Scientist: A tryptophan sits on a strand at this site on CutA, the divalent-cation tolerance protein from Methanolinea sp. The binder is an antibody Fv.

The target sequence is MGSMQQEPVVILVTAGREEAAAIARTLVSEGCAACVNIIDVTSFYRWKGELCEDPEQLLIIKTTRDQSDATISRVRELHSYDLPEMILLPVVGGYLPYLQWFCDEVRR

The starting design is VH: QVQLQQWGAGLLKPSETLSLTCGVYGESISKYYWSWVRQPPGKRLEWIGEIFRTGRTIYHPSLKSRVTISLDMSKNQFSLNLTSVTAADTAVYFCARGAIPKHLRTDPWGQGTLVTVSS VL: DIQMTQSPSFVSASVGDRVTITCRASQGISILLAWYQQKPGKAPKLVIYAISNLHSGVPSRFSGSGSGTEFTLTISSLQPEDFATYYCQHNGEYSSFGQGTKLEIK

This is the structural model for those sequences.
Amino acid sequence: MGSMQQEPVVILVTAGREEAAAIARTLVSEGCAACVNIIDVTSFYRWKGELCEDPEQLLIIKTTRDQSDATISRVRELHSYDLPEMILLPVVGGYLPYLQWFCDEVRR
Amino acid sequence: QVQLQQWGAGLLKPSETLSLTCGVYGESISKYYWSWVRQPPGKRLEWIGEIFRTGRTIYHPSLKSRVTISLDMSKNQFSLNLTSVTAADTAVYFCARGAIPKHLRTDPWGQGTLVTVSS
Amino acid sequence: DIQMTQSPSFVSASVGDRVTITCRASQGISILLAWYQQKPGKAPKLVIYAISNLHSGVPSRFSGSGSGTEFTLTISSLQPEDFATYYCQHNGEYSSFGQGTKLEIK
């Protein structure tokens, strides 16, 4: 495992159902991410004194630490939300052959 | 591009009801919250209230007993009614797009309607 | 109800000057702070939303900052078209505007 230059990371992004797939396709096709999973979610939050409940989609974006800032910026350009949820998580381990492929695919 | 255009009577007598309508062009009214704001001559902007995309309304406490904001989905319009007007209600009235959880930009605004309450 | 207090109420400045306008909230308002520019006889135009985000088409000489209860709008080098009245707005469950800051040519 290369503990040196390529650190795998995950970026969590929520988006409306109308745009999540388009964002995912763009990130993979441009090499920002090796893979993007999309999951249906229900988002619960408070807004102006109300409990809100919205169906949305969660993008699980697989990229490298080196590319994470560029990937976040690219999502910001593509995303229609003014303040989209974007959370960066470190990958602390996993199935090494997959992690190696994952890191190798970014920027291809 | 989204535009708001507003219309309604601009001259009222005391005790009458102010009634203004705001038309929404270029977007569905059901996607956003919508607000009314007023500005007495030479004074600050005053928020009147807002209608949520669910139809719920929140009004400024000082106006709550006299104000109604409504949606008309079929015409893509929203409206303001303010009952029992006095000279203190003389102002330019604006409609505006309100903020929703994922869209915090609070434009566009309507062109404004001067409403004068005479004696 | 959250009260918004702007300072100064009035600024006399020259083209090219740097101007800072402050808005203070009576309690914390998180990110729900906007700045508007209004010229006589016109509707307000959004300049900054969510404290520091520049609205589309607004020149980069405008910037916003702040957190908690204290917020600023800065114009780094005034242009002739920037002379106007500026308002901050808190837009939570209830909404309120500052009293405005009139920016005039010296």
């Amino acid at each position: 495992m290369g503990s040196m230059q390529q650190e795998p990371v995950v970026i969590l992004v929520t988006a409306g159902r109308e745009e999540a797939a388009a964002i995912a396709r763009t990130l993979v096709s441009e090499g920002c991410a090796a893979c993007v999973n999309i999951i249906d979610v229900t988002s619960f939050y408070r807004w102006k004194g109300e409990l809100c409940e919205d169906p949305e989609q969660l993008l699980i974006i697989k990229t490298t630490r080196d590319q994470s800032d560029a990937t976040i910026s690219r999502v910001r350009e593509l995303h229609s939300y003014d303040l989209p949820e974007m959370i960066l998580l470190p990958v602390v381990g996993g199935y090494l052959p997959y992690l190696q492929w994952f890191c190798d695919e970014v920027r291809r | 591009q989204v535009q708001l255009q507003q219309w309604g009577a601009g001259l009222l007598k005391p005790s009458e009801t102010l009634s203004l309508t705001c038309g929404v062009y270029g977007e569905s009214i059901s996607k956003y919250y919508w607000s009314w704001v007023r500005q007495p001559p030479g004074k600050r902007l005053e928020w009147i209230g807002e209608i949520f995309r669910t139809g719920r309304t929140i009004y400024h406490p000082s106006l709550k007993s006299r104000v109604t904001i409504s949606l008309d989905m079929s015409k893509n319009q929203f409206s303001l009614n303010l009952t029992s007007v006095t000279a203190a209600d003389t102002a330019v009235y604006f409609c505006a797009r309100g903020a929703i959880p994922k869209h915090l930009r609070t434009d566009p605004w309507g062109q404004g309607t001067l409403v004068t309450v005479s004696s | 109800d959250i009260q918004m207090t702007q300072s100064p109420s009035f600024v006399s400045a020259s083209v090219g000057d740097r101007v800072t306008i402050t808005c203070r909230a009576s309690q914390g308002i998180s990110i729900l702070l906007a700045w508007y520019q209004q010229k006589p006889g016109k509707a307000p135009k959004l300049v900054i939303y969510a404290i520091s985000n520049l609205h589309s088409g607004v020149p980069s000489r405008f910037s916003g900052s702040g957190s908690g209860t204290e917020f600023t709008l800065t114009i780094s080098s005034l242009q002739p078209e920037d002379f106007a009245t500026y308002y901050c707005q808190h837009n939570g469950e209830y909404s309120s505007f500052g009293q405005g800051t009139k920016l005039e040519i010296k």

Colleague: That is Trp47, next to Lys48. None of these binders has been made or tested; structures and outcomes alike are predictions. Numbering is sequential along each chain. Binder residues carry HC or LC, for heavy or light chain, and all others are the target's. Each candidate is compared with the template, the best design so far.

Scientist: HC Pro101, in CDR-H3, rests on Tyr45 and Trp47, and LC Asn91 hydrogen-bonds to Lys48. Do HC Pro101Arg and LC Asn91Asp make a better or a worse binder?

Colleague: A better binder, as predicted, and the new template. The arginine keeps both aromatic contacts and adds salt bridges to Asp54 and Glu56, while the aspartate pairs with Lys48. Matching charges probably help, though neither mutation can be credited alone.

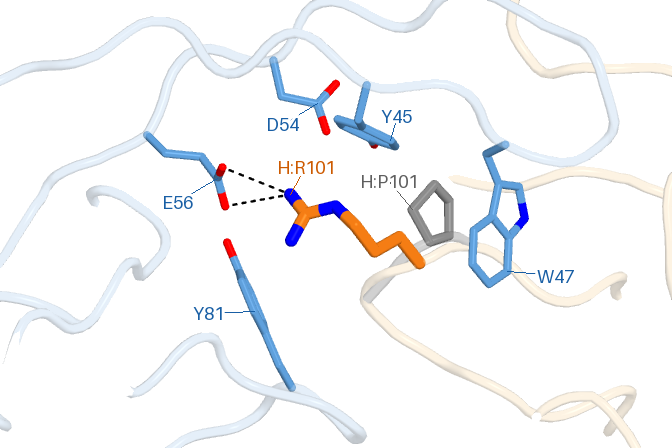
HC Pro101Arg near target Tyr45, Trp47, Asp54 and Glu56, with the old side chain gray, the new one orange and target residues blue. Throughout, dashed lines are the polar contacts of just the one model drawn; a bond that most other predictions lack is treated as absent in the text.

Scientist: LC Leu32 touches Trp47, and framework residue LC Tyr49 touches Asp82. Do LC Leu32Ile and LC Tyr49Phe enhance binding?

Colleague: No, predicted binding is about the same, so the template stays. Both contacts persist, suggesting that similar shapes suffice, although HC Arg101 loses its bridge to Asp54.

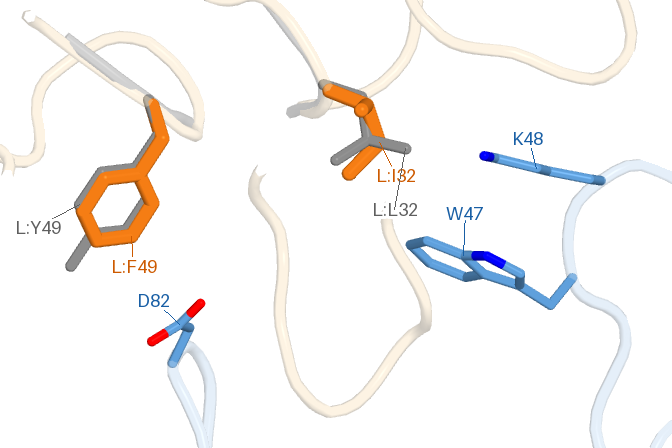
LC Leu32Ile and LC Tyr49Phe with target Trp47, Lys48 and Asp82.

Scientist: HC Leu104 lies against Trp47, Asp82 and Leu83, and LC Glu93 against Lys48. Gain, loss or no change from HC Leu104Ile with LC Glu93Gln?

Colleague: No real change is predicted, and neither is kept. Isoleucine preserves the packing and a backbone hydrogen bond to Asp82, while glutamine leaves Lys48. HC Lys102 gains a bridge to Glu56 as HC Arg101 loses Asp54, so the shifts may cancel.

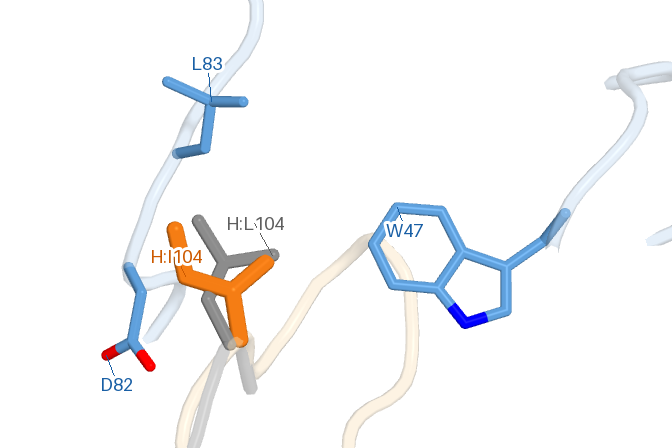
HC Leu104Ile with target Trp47, Asp82 and Leu83.

Scientist: HC Tyr33 contacts Trp47 and Lys48 and hydrogen-bonds to target Glu50. LC Asn53 grazes Arg76, and LC Asp91 pairs with Lys48. Is a candidate with HC Tyr33Arg, LC Asn53Ser and LC Asp91Glu better, worse or the same?

Colleague: Worse, in the prediction. Glutamate keeps the salt bridge and serine makes no lasting contact. The arginine brings positive charge close to Lys48, so repulsion is a likely cause.

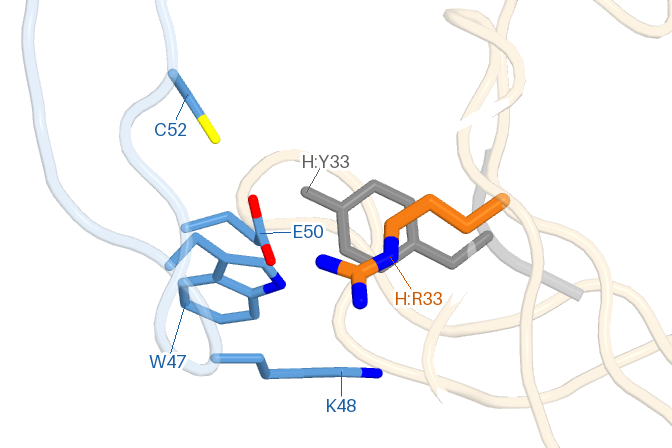
HC Tyr33Arg with target Trp47, Lys48 and Glu50.

Scientist: HC Arg53 forms a salt bridge with Asp54, and HC Ile100 just brushes Trp47. With HC Arg53Tyr and HC Ile100Met, does the binder hold on more tightly?

Colleague: Seemingly not; its predicted grip loosens. Tyrosine offers Asp54 a hydrogen bond, and methionine remains marginal at Trp47. Giving up the charge pair may be the cost.

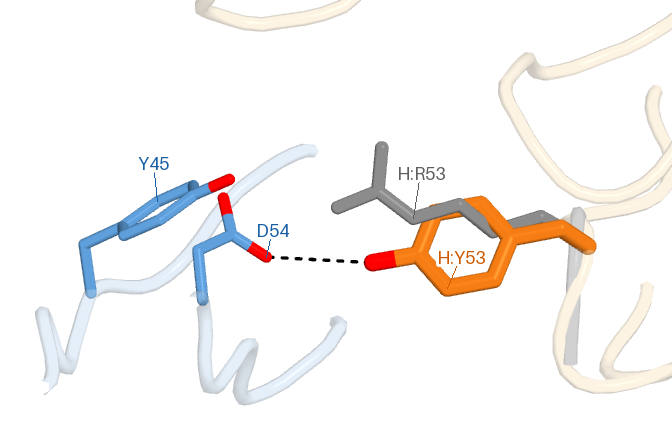
HC Arg53Tyr with target Tyr45 and Asp54.

Scientist: HC Tyr33 still meets Trp47, Lys48 and target Glu50, HC Ile100 skims Trp47, and LC Glu93 touches Lys48. Do HC Tyr33Gln, HC Ile100Thr and LC Glu93Val give a better or a worse binder?

Colleague: A better binder by prediction, so all three join the template. Glutamine and threonine make only glancing contact, and valine rests on Lys48. HC Arg101 trades its salt bridges for a hydrogen bond to the Leu83 backbone, HC Lys102 pairs with Glu56, and HC Arg56 reaches target Glu50. The benefit may come from that rearrangement.

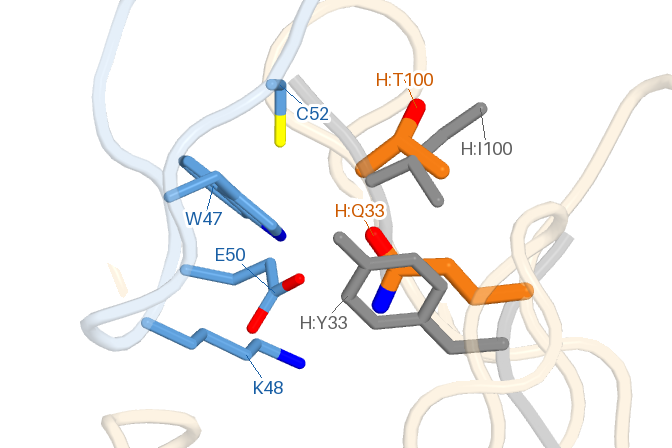
HC Tyr33Gln and HC Ile100Thr with target Trp47, Lys48 and Glu50.

Scientist: HC Thr100 grazes Trp47, and LC Tyr49 leans on Asp82. Do HC Thr100Leu and LC Tyr49His enhance binding?

Colleague: No, they sharply reduce predicted binding. The new residues touch the same partners, so the contacts do not explain it.

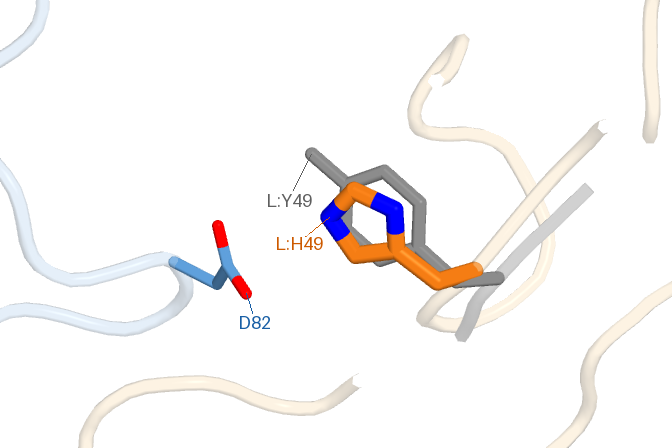
LC Tyr49His with target Asp82.

Scientist: HC Leu104 meets Trp47, Asp82 and Leu83, and LC Leu32 also meets Trp47. Gain, loss or no change from HC Leu104Phe with LC Leu32Phe?

Colleague: A predicted loss. Both rings reach Trp47, but HC Phe104 stops packing against Asp82, and HC His103 loses its packing with Ser80 and Tyr81. The extra bulk may displace the loop.

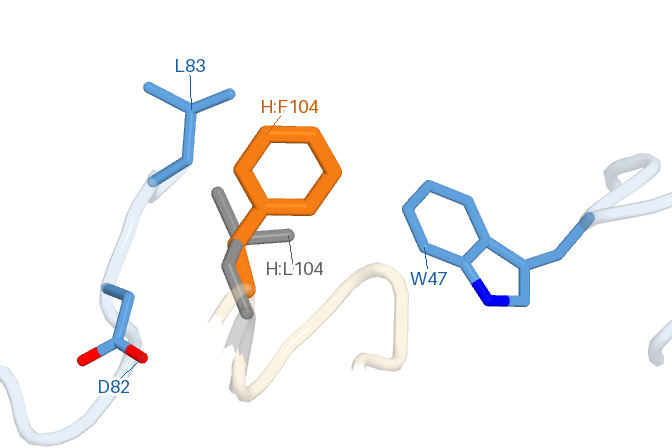
HC Leu104Phe with target Trp47, Asp82 and Leu83.

Scientist: HC Arg105 lies against Asp82 in a salt bridge, and HC Thr100 brushes Trp47. Is HC Thr100Asn with HC Arg105Pro better, worse or the same?

Colleague: Far worse, as modelled. Asparagine still brushes Trp47, but proline hardly reaches Asp82, and HC His103 loses its packing. Proline removes the charge and restricts the backbone, and either could matter.

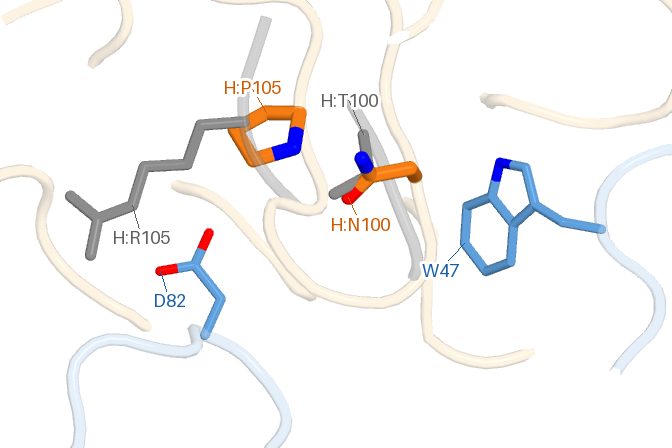
HC Arg105Pro and HC Thr100Asn with target Trp47 and Asp82.

Scientist: HC Phe52 touches target Glu50, LC Tyr49 touches Asp82, and HC Arg101 engages Tyr45, Trp47 and the Leu83 backbone. Do HC Phe52Ile, HC Arg101Met and LC Tyr49Met tighten the hold?

Colleague: Seemingly not; the computed grip loosens greatly. Both methionines keep their packing, but the hydrogen bond to Leu83 goes, isoleucine loses contact, and CDR-H3 packs less against Asp82. Arginine's polar tip may supply something a greasy chain cannot.

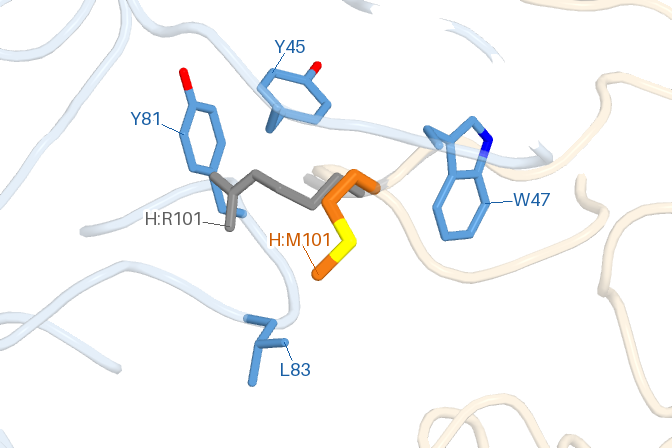
HC Arg101Met with target Tyr45, Trp47 and Leu83.

Scientist: HC Arg53 pairs with Asp54, HC Lys102 with Asp54 and Glu56, and HC Arg105 with Asp82. Do HC Arg53Tyr, HC Lys102Val and HC Arg105Lys make a better or a worse binder?

Colleague: A much worse binder is predicted. HC Lys105 retains its bridge, but tyrosine only hydrogen-bonds to Asp54. Valine keeps contact with Tyr81 and the Asp82 backbone while losing both acids. Removing two positive charges from that acidic patch probably hurts, even though HC Arg101 picks up Glu56.

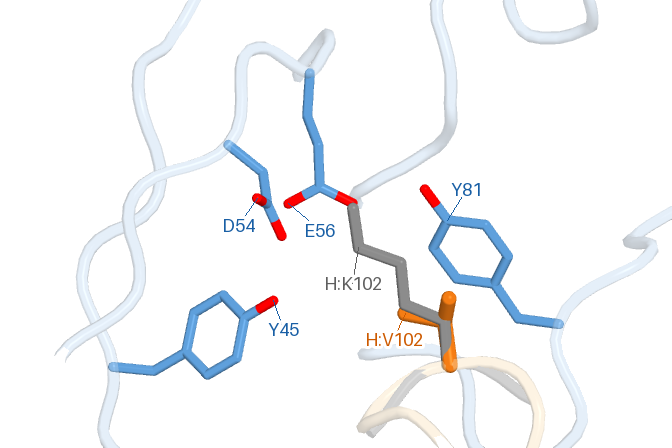
HC Lys102Val with target Asp54, Glu56 and Tyr81.

Scientist: HC Arg56 bridges to target Glu50, the HC Ala99 backbone hydrogen-bonds to Trp47, and HC Lys102 holds its two acids. Do HC Arg56Gln, HC Ala99Phe and HC Lys102Leu enhance binding?

Colleague: No, they reduce modelled binding. Glutamine hydrogen-bonds to target Glu50, phenylalanine only skims Trp47, and leucine keeps Tyr81 but neither acid. The lost salt bridges plausibly outweigh new packing by HC Phe52.

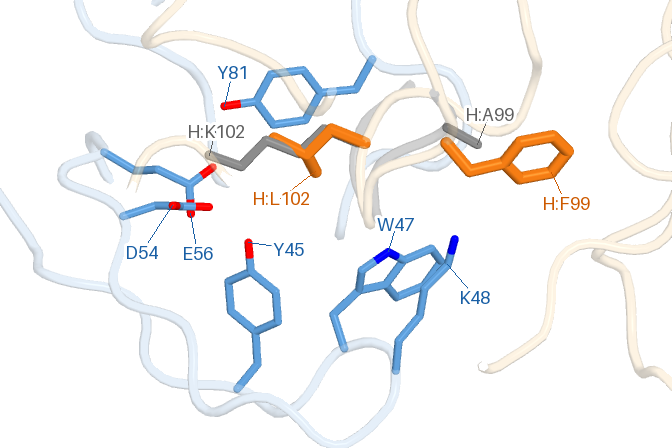
HC Lys102Leu and HC Ala99Phe with target Trp47, Asp54, Glu56 and Tyr81.

Scientist: HC Arg101 and HC Leu104 both contact Trp47 and Leu83. Gain, loss or no change from HC Arg101Lys with HC Leu104Gly?

Colleague: A large predicted loss. Lysine stays on Tyr45 and Trp47 but misses the Leu83 backbone, and glycine merely grazes Asp82. Keeping the charge apparently cannot make up for the missing hydrogen bonds and hydrophobic packing.

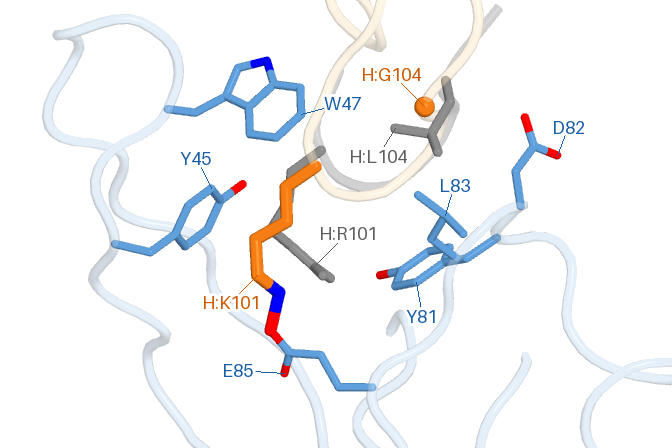
HC Arg101Lys and HC Leu104Gly with target Tyr45, Trp47, Asp82 and Leu83.

Scientist: HC Glu50 pairs with Lys48, while HC Phe52 rests on the target's own Glu50. Is HC Glu50Gln with HC Phe52Tyr better, worse or the same?

Colleague: Worse, by prediction. Tyrosine keeps the ring's contact, but glutamine scarcely meets Lys48, which points to the lost salt bridge.

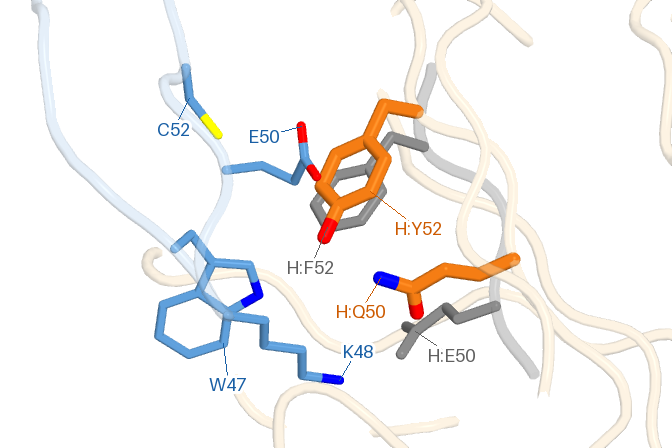
HC Phe52Tyr and HC Glu50Gln with target Trp47, Lys48 and Glu50.

Scientist: HC His103 lies against Ser80 and Tyr81 and hydrogen-bonds to the Ser80 backbone. HC Thr100 brushes Trp47, and LC Gly92 brushes Lys48. Do HC Thr100Ser, HC His103Ser and LC Gly92His tighten the hold?

Colleague: Seemingly not; the modelled grip loosens. The two light contacts persist, but HC Ser103 only grazes Asp82, and HC Lys102 loses both salt bridges. A ring at HC 103 may help seat the loop.

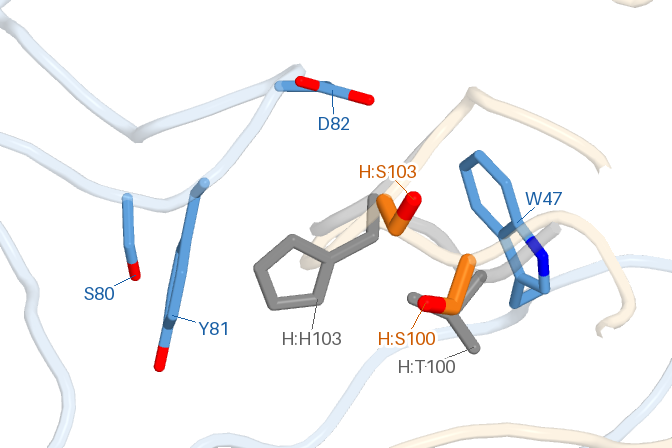
HC His103Ser and HC Thr100Ser with target Trp47, Ser80, Tyr81 and Asp82.

Scientist: HC Thr54 just reaches target Glu50, as HC Thr100 does Trp47. Do HC Thr54Ser and the reversion HC Thr100Ile make a better or a worse binder?

Colleague: A worse binder, as computed. Serine loses contact and isoleucine stays marginal. HC Arg101 switches from Leu83 back to Asp54 and Glu56, and HC His103 loses its packing, hinting that HC Thr100 shapes the loop indirectly.

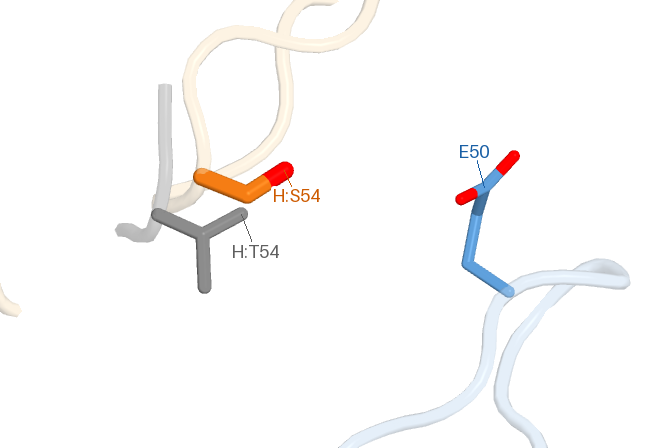
HC Thr54Ser with target Glu50.

Scientist: HC His103 sits against Ser80 and Tyr81, while LC Tyr94 has no stable target contact. Do HC His103Tyr and LC Tyr94Pro enhance binding?

Colleague: Yes, they enhance predicted binding, and both enter the template. Tyrosine keeps that packing and hydrogen-bonds to Ser80, while HC Ile58 now meets Lys48. The larger ring may fit better, though proline could help indirectly without contacting the target.

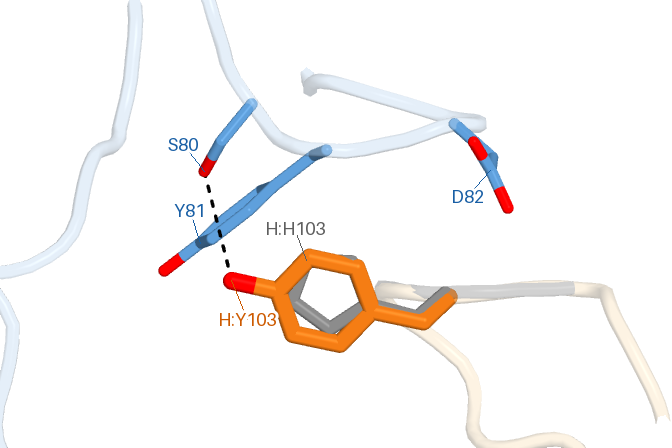
HC His103Tyr with target Ser80, Tyr81 and Asp82.

Scientist: HC Phe52 touches target Glu50, and HC Lys102 bridges Asp54 and Glu56. Gain, loss or no change from HC Phe52Arg with HC Lys102Leu?

Colleague: A large loss is predicted. Arginine pairs with target Glu50, but leucine gives up both acids, and HC Glu50 loses its bridge to Lys48. The new pair probably cannot repay those losses.

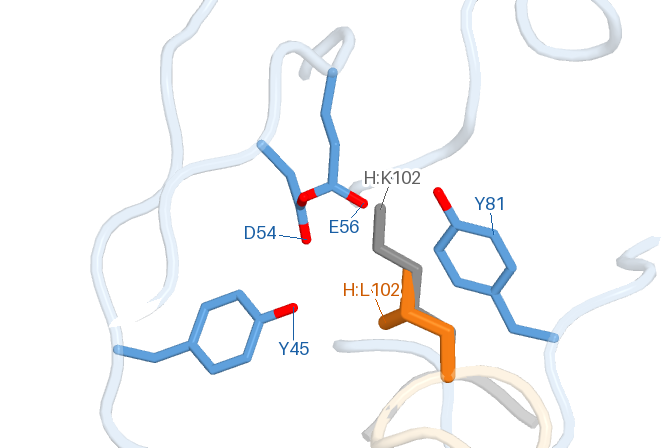
HC Lys102Leu with target Asp54, Glu56 and Tyr81.

Scientist: Which design is best overall?

Colleague: The template carrying HC Tyr33Gln, HC Ile100Thr, HC Pro101Arg, HC His103Tyr, LC Asn91Asp, LC Glu93Val and LC Tyr94Pro. It is predicted to bind far better than the start, with a confidently modelled interface.

Its sequence is VH: QVQLQQWGAGLLKPSETLSLTCGVYGESISKYQWSWVRQPPGKRLEWIGEIFRTGRTIYHPSLKSRVTISLDMSKNQFSLNLTSVTAADTAVYFCARGATRKYLRTDPWGQGTLVTVSS VL: DIQMTQSPSFVSASVGDRVTITCRASQGISILLAWYQQKPGKAPKLVIYAISNLHSGVPSRFSGSGSGTEFTLTISSLQPEDFATYYCQHDGVPSSFGQGTKLEIK

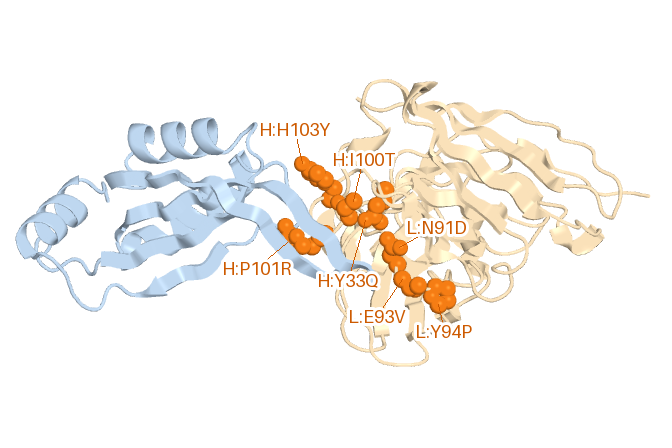
The whole final complex, with the target pale blue, the binder pale orange and side chains that differ from the start as orange spheres.

Scientist: What does this target want from a binder?

Colleague: The mutations come in groups, so single-position preferences are inferences. The predictions favor positive charges facing the target's acids: HC Arg53 and HC Lys102 at the Asp54 and Glu56 patch, HC Arg105 at Asp82, and HC Arg56 at target Glu50. Lys48 is best met by acids, here HC Glu50 and LC Asp91.

Around Trp47 they favor leucine or isoleucine at HC 104 and LC 32, and arginine at HC 101, which both packs and hydrogen-bonds. They also favor a polar aromatic ring at HC 103 against Ser80 and Tyr81, and threonine at HC 100 despite its slight contact.

They disfavor neutralizing those salt bridges, placing positive charge beside Lys48, and either crowding Trp47 with phenylalanines or stripping away its hydrophobic cover.